Client: My target is Cys-tRNA(Pro)/Cys-tRNA(Cys) deacylase: MSRKTKNPHQSHRNGATPAVTTLEKAGVEFTVRTFHHDPGVASYGHEAAAALDFPSQRICKTLLVELEGGSRGGHMGVVVVPVTAMLDLKSVASAFAAKKATMADPGAAERSTGYVVGGISPLGQKKRLPTVVDASVTQEPSILVSGGRRGFDVELAPGDLVSLLDATVADVGRPDPRH

My starting design is a 77-residue minibinder: MKRYKVVVQVDNADEAEELKERIKEVESKAEFEMAIDFLQIYYDGDPEAIIELLKEMGKTFWVYEDGKLVMKMLAED

A model of the two together, with the target as the first chain:
């Protein structure tokens, strides 16, 4: 069972990441949330939601895409959606003004961001990339994004995330077809 | 002996668990790690049986040999 670790003014002392450093430098209010992540568990969203007592629709994942065509063709983009959603790649392409989007090569995503796949934060990445945040995320009073490794999340207001990233807000996620 | 990592895009936890079961049937020594929308498969040896299975299932996946990308397969929809 994970334990909430919180100390907004002292969150840095438990393990700095580029994401945490970015938030501290910007003066953004945030709370560090940690839990024990079992790498064998397939549903990170359910694991995190249960461990943190946090609604799963407010827990986000960060994915990289490769873009083809349009003004951003030949580049990667960052997409932030709830863990309960799948990417709609056609909507993603449209949000980036590209003709096509595909999931990025995981190795390239790690090299670009400086994070490990599965723990990529939208914050503090090595390279600045255009970012889209799913519109559903912006309707929540607070959200979780990765703080730079699995089981290490940061809670912040979605408006602060969008502002820090200079993100485009668009409908790019769709519900996971359960059953 | 070369080390392989195969990263497969999965849509949900049920798909990931089904895929683990299928892969264990062809390569019982494969090891697995979940990474959000990806199932990561680690294998010391020839991953041909794993690769053929993923192609038959129409999966999007990447194959790394000793850390170097050697194959990329994008699913059609």
């Amino acid at each position: 069972m994970s334990r909430k670790t919180k100390n907004p003014h002292q969150s840095h002392r438990n393990g700095a990441t580029p994401a945490v450093t970015t938030l501290e430098k910007a003066g953004v209010e945030f709370t560090v949330r940690t839990f024990h992540h079992d790498p064998g568990v397939a549903s990170y969203g359910h694991e995190a939601a249960a461990a943190l007592d946090f609604p799963s629709q407010r827990i986000c994942k960060t994915l990289l895409v490769e873009l083809e065509g349009g003004s951003r063709g030949g580049h990667m983009g960052v997409v932030v959606v709830p863990v309960t959603a799948m990417l709609d790649l056609k909507s993603v392409a449209s949000a980036f003004a590209a003709k096509k989007a595909t999931m990025a090569d995981p190795g390239a995503a790690e090299r670009s961001t400086g994070y490990v796949v599965g723990g990529i934060s939208p914050l503090g990445q090595k390279k600045r990339l255009p970012t889209v945040v799913d519109a559903s995320v912006t309707q929540e009073p607070s959200i979780l994004v990765s703080g730079g490794r699995r089981g290490f999340d940061v809670e912040l207001a979605p408006g602060d995330l969008v502002s820090l990233l200079d993100a485009t807000v668009a409908d790019v996620g769709r519900p996971d077809p359960r059953h | 002996m070369k080390r392989y990592k195969v990263v497969v895009q999965v849509d949900n936890a049920d798909e990931a668990e089904e895929l683990k079961e299928r892969i264990k049937e062809v390569e019982s020594k494969a090891e697995f790690e979940m990474a959000i929308d990806f199932l990561q498969i680690y294998y010391d040896g020839d991953p041909e049986a794993i690769i053929e299975l993923l192609k038959e299932m129409g999966k999007t996946f990447w194959v790394y040999e000793d850390g170097k990308l050697v194959m990329k397969m994008l699913a059609e929809d």

Where does it sit?

Consultant: Binder residues 33 to 38 meet the target's Pro39 loop, Tyr44, Lys61, Val117 and Gly118, while the binder's Trp62 and Tyr64 lie along the target's Met103 to Gly107 stretch. Every structure and outcome here is computed, not measured.

Client: Is asparagine in place of Asp14, with valine in place of Leu69, an upgrade?

Consultant: Asp14, on the first helix, has no steady target contact, and Leu69 grazes the target's Asp105. The prediction is a downgrade. The replacements behave similarly, but the binder's Tyr64 stops packing against target Gly107. Neither swap can be blamed individually.

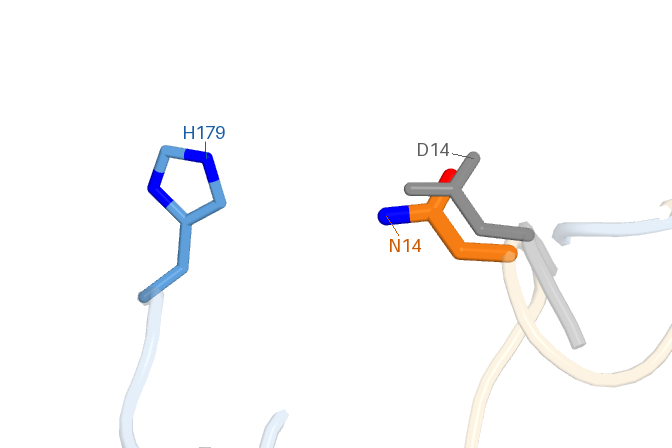
Asparagine (orange) in place of Asp14 (gray), with the target's His179 (blue). Here and below, any dashes link polar atoms that lie close in one sampled model; only those that persist from model to model count as bonds in the text.

Client: Should I expect asparagine in place of Ile36 to leave binding intact, or change it?

Consultant: This loop isoleucine nestles against the target's Tyr44, Lys61 and Gly118. Expect a change for the worse. Asparagine only skims those residues and Thr62, apparently surrendering packing without gaining a bond.

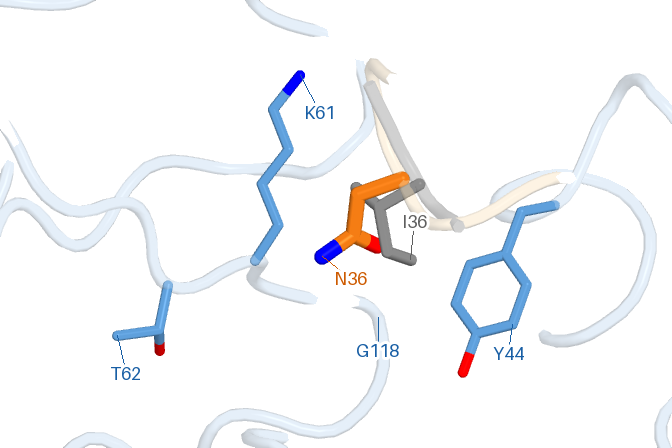
Asparagine in place of Ile36, with the target's Tyr44, Lys61, Thr62 and Gly118.

Client: Choose one label for methionine in place of Ala13 plus arginine in place of Ile36: beneficial, detrimental, or neutral.

Consultant: Helical Ala13 touches the target's Ala42 and Ser43, while Ile36 fills that spot beside Lys61. Strongly detrimental, by prediction. No reliable bound arrangement emerges. A long, positive arginine may be unwelcome beside a lysine, though methionine could contribute.

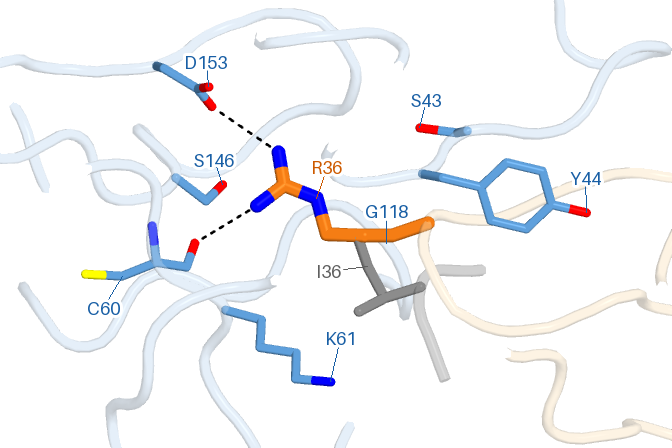
Arginine in place of Ile36, with target residues including Tyr44, Lys61 and Gly118.

Client: True or false: tyrosine in place of Gln9 strengthens binding.

Consultant: Gln9, on the first strand, just reaches the target's Met103. True, predicted binding improves, and this becomes the baseline. Tyrosine rests against Met103, probably offering the flexible methionine a broader nonpolar face. The binder's Phe38 shifts from Met103 to target Leu63, and its Trp62 and Leu74 pick up target Ala104 and Thr102, respectively.

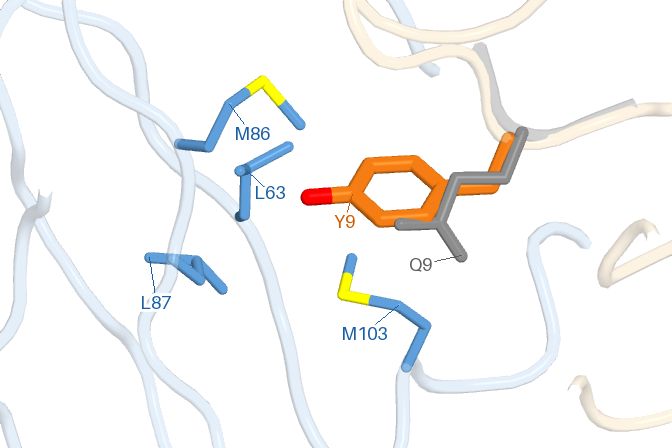
Tyrosine in place of Gln9, with the target's Leu63, Met86, Leu87 and Met103.

Client: Tell me what leucine in place of Met34 does to affinity.

Consultant: Met34, on the second strand, lies against target Ala42, and its backbone hydrogen-bonds to target Arg150. Predicted affinity is essentially unchanged, so the baseline stays. Leucine keeps both interactions, presumably because it is similarly sized and hydrophobic.

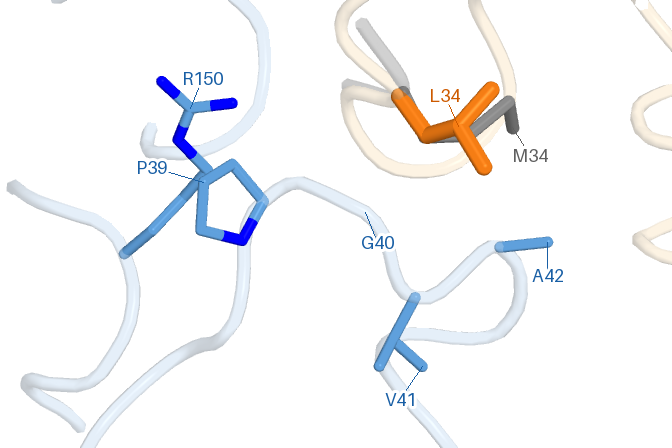
Leucine in place of Met34, with the target's Pro39 to Ala42 and Arg150.

Client: Would ordering tryptophan in place of Met34, with leucine in place of Trp62, give me a better binder?

Consultant: Met34 has those same partners, and Trp62, on the fourth strand, covers the target's Met103 through Pro106. No, a far worse binder is predicted, with no convincing placement on the target. Tryptophan may crowd position 34, leucine may leave too much uncovered at 62, or both.

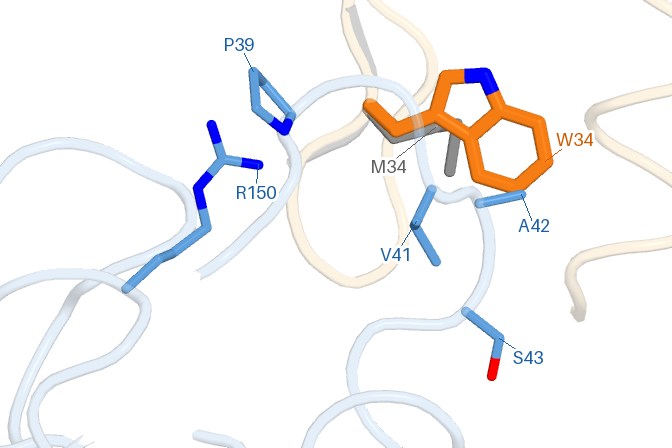
Tryptophan in place of Met34, overlaid on the earlier design's pose, with target residues including Pro39, Ala42 and Arg150.

Client: Is arginine in place of Lys72 an upgrade?

Consultant: Lys72, on the fifth strand, forms a salt bridge with the target's Glu66. No, it is modelled as more of a sidegrade, and lysine stays. Arginine preserves the bridge, suggesting either positive side chain serves.

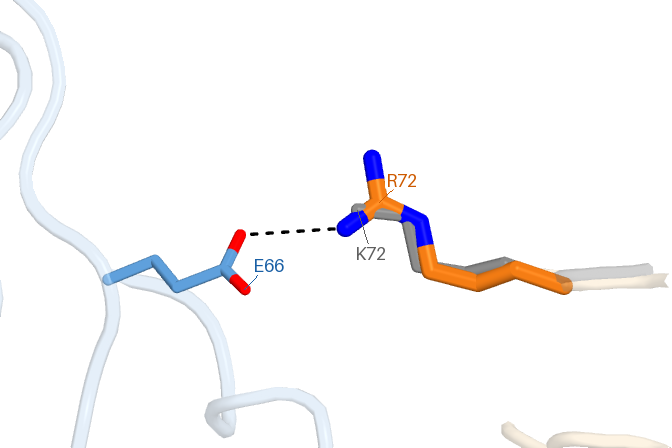
Arginine in place of Lys72, with the target's Glu66.

Client: Will isoleucine in place of Phe38 leave binding intact, or change it?

Consultant: Phe38, on the third strand, presses against the target's Leu63 and Val117. Expect a large change for the worse. Isoleucine keeps only Val117, and the binder loses Met34's bond to target Arg150 and Lys72's salt bridge. The ring's reach may help seat the whole binder.

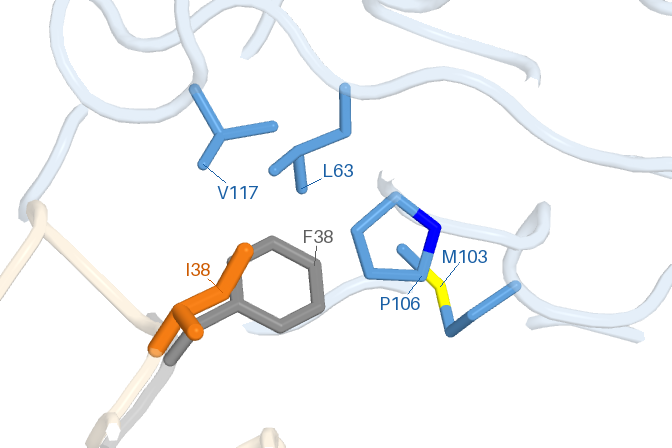
Isoleucine in place of Phe38, with the target's Leu63, Met103, Pro106 and Val117.

Client: Beneficial, detrimental, or neutral: tyrosine in place of both Val7 and Phe38?

Consultant: Val7, on the first strand, touches target Pro106, and Phe38 has the contacts just described. Neutral in the predictions, so the baseline stands. Both tyrosines meet Pro106, and Tyr38 retains target Val117, although Lys72's bridge goes. Keeping a ring at 38 may explain the tolerance.

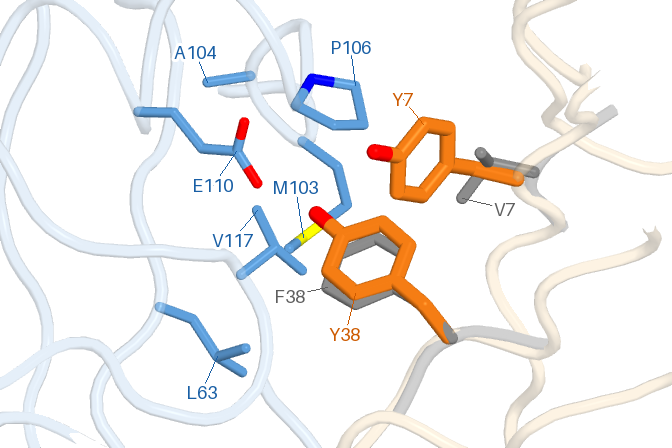
Tyrosines in place of Val7 and Phe38, with target residues including Leu63, Pro106 and Val117.

Client: True or false: aspartate in place of Ile36 strengthens binding.

Consultant: Ile36 still sits against the target's Tyr44, Lys61 and Gly118. False; computed binding is essentially unchanged, and isoleucine stays. Aspartate packs only against Gly118 but hydrogen-bonds to its backbone. That bond, and perhaps negative charge near Lys61, may provide compensation that asparagine lacks.

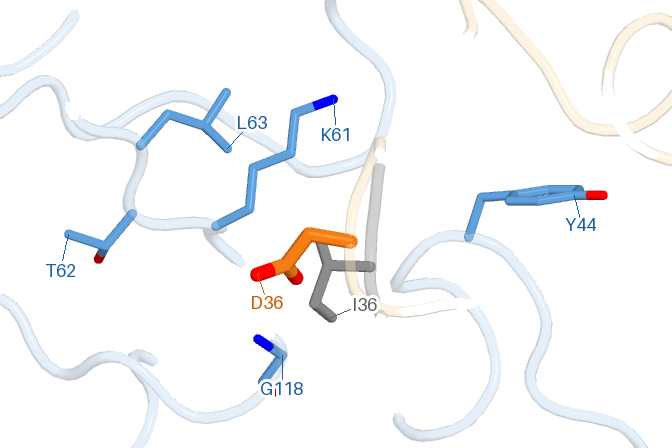
Aspartate in place of Ile36, with target residues including Tyr44, Lys61 and Gly118.

Client: Tell me what tyrosine in place of Val7, with glutamate in place of Asp14, does to affinity.

Consultant: Val7 contacts target Pro106, while Asp14 lacks a steady partner. The pair raises predicted affinity and joins the baseline. Tyr7 keeps Pro106, and Glu14 brushes the target's Arg178 and His179, while binder Phe38 leaves target Leu63. Aromatic rings suit proline, and a longer acid may reach toward arginine, but neither swap is isolated.

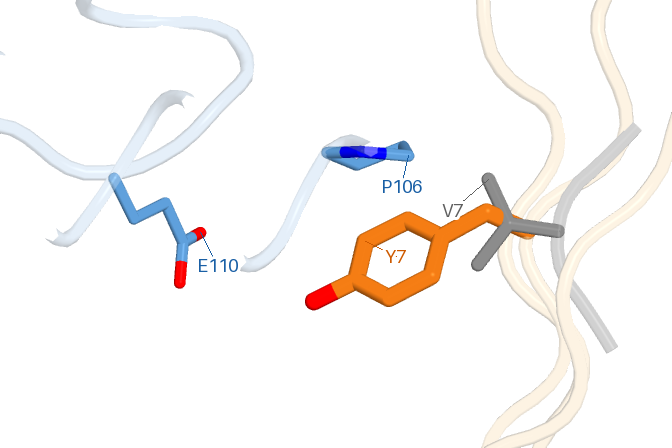
Tyrosine in place of Val7, with the target's Pro106 and Glu110.

Client: Would ordering serine in place of Tyr7, with phenylalanine in place of Glu33, give me a better binder?

Consultant: Tyr7 lies on target Pro106; Glu33, on the second strand, touches target Pro39 and forms a salt bridge with Arg150. No, this variant is predicted to be worse. Serine hardly reaches Pro106, and phenylalanine keeps Pro39 without the bridge. Either loss could matter.

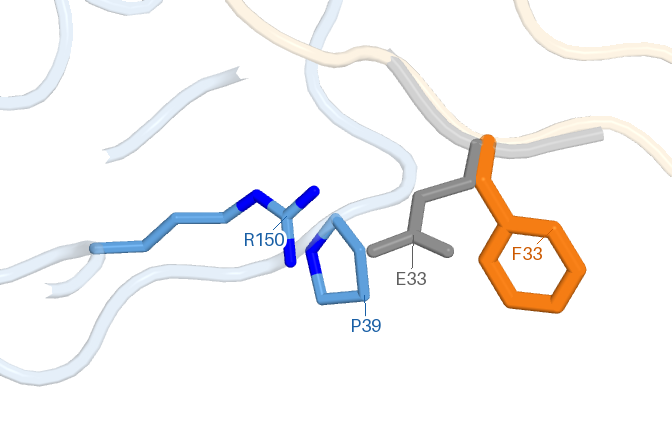
Phenylalanine in place of Glu33, with the target's Pro39 and Arg150.

Client: Is asparagine in place of Asp11, with proline in place of Ala13, an upgrade?

Consultant: Asp11, in a loop, meets target Met86, and Ala13 meets target Ala42 and Ser43. Yes, a predicted upgrade, and both enter the baseline. The contacts are unchanged and don't explain it. Proline might steady the start of the helix, or removing a charge might help.

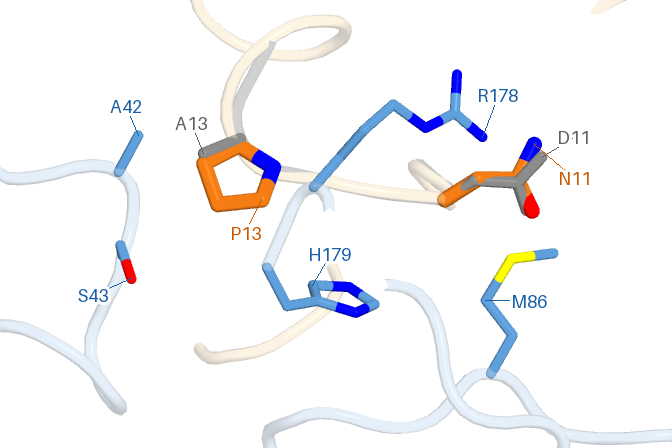
Asparagine and proline in place of Asp11 and Ala13, with target residues including Ala42, Ser43 and Met86.

Client: Should glycine in place of Ile36, with histidine in place of Leu74, leave binding intact or change it?

Consultant: Ile36 retains its partners, and Leu74, in a loop, leans on target Thr102. Modelled binding changes for the worse. Glycine merely skirts the target's Ser43, Tyr44 and Gly118, and histidine makes faint contact with its Thr102 and Met103. Lost hydrophobic packing at either position is a plausible cause.

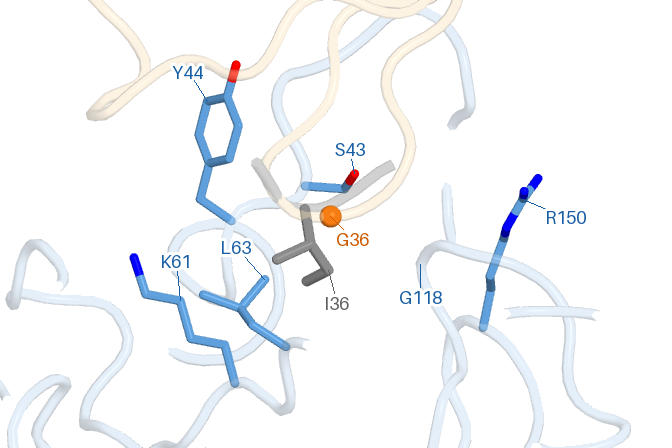
Glycine in place of Ile36, with target residues including Ser43, Tyr44, Lys61 and Gly118.

Client: Choose a label for isoleucine in place of Asn12 plus leucine in place of Ala35: beneficial, detrimental, or neutral.

Consultant: Loop residue Asn12 grazes the target's Asp176, Arg178 and His179; Ala35, on the second strand, sits on target Val117. Detrimental, by prediction. Isoleucine packs against target Met86 and Arg178, and leucine keeps Val117. However, binder Met34 loses its backbone hydrogen bond to target Pro39, and binder Phe38 leaves target Pro106. Extra bulk from either swap may displace the binder.

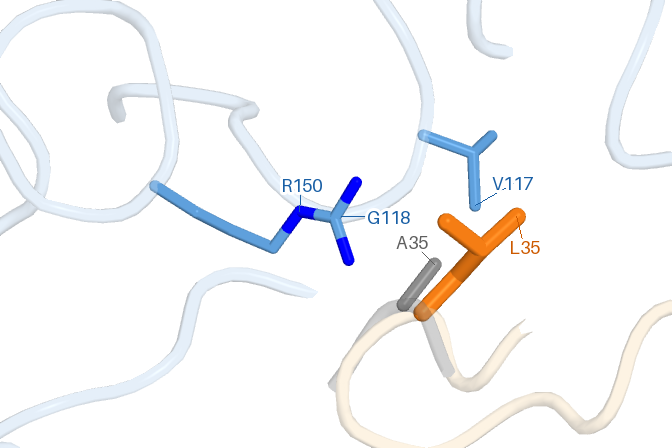
Leucine in place of Ala35, with the target's Val117, Gly118 and Arg150.

Client: Which design comes out best?

Consultant: The one carrying Tyr7, Tyr9, Asn11, Pro13 and Glu14, predicted to be far better than the start, with a confidently modelled interface: MKRYKVYVYVNNPEEAEELKERIKEVESKAEFEMAIDFLQIYYDGDPEAIIELLKEMGKTFWVYEDGKLVMKMLAED

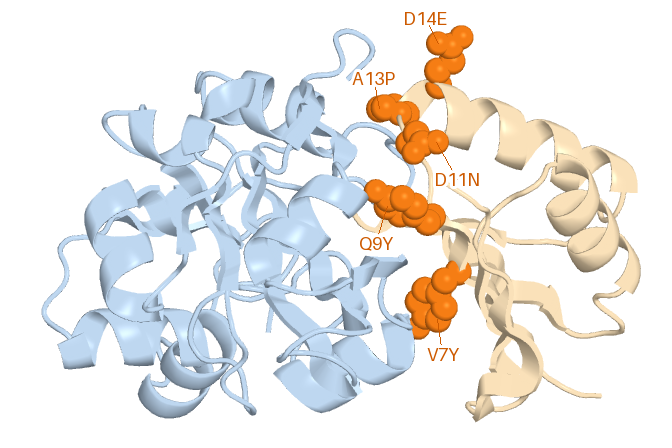
The final complex, with the target pale blue, the binder pale orange and the changed side chains as orange spheres.

Client: What does this target want from a binder?

Consultant: The predictions favor aromatic rings against the target's Met103, Pro106 and Val117. The evidence is clearest at binder positions 9 and 38, while Tyr7 and Trp62 are supported only by paired swaps. Position 36 takes isoleucine for packing or aspartate for hydrogen bonding, 34 takes methionine or leucine, and 72 takes lysine or arginine opposite target Glu66. They also favor retaining the binder's Asn11, Pro13 and Glu14, though individual contributions are unresolved.

They argue against asparagine at 36 and isoleucine at 38. Less certainly, because those swaps come paired, they disfavor arginine or glycine at 36, extra bulk at 34 or 35, and giving up the acid at 33 or the leucine at 74.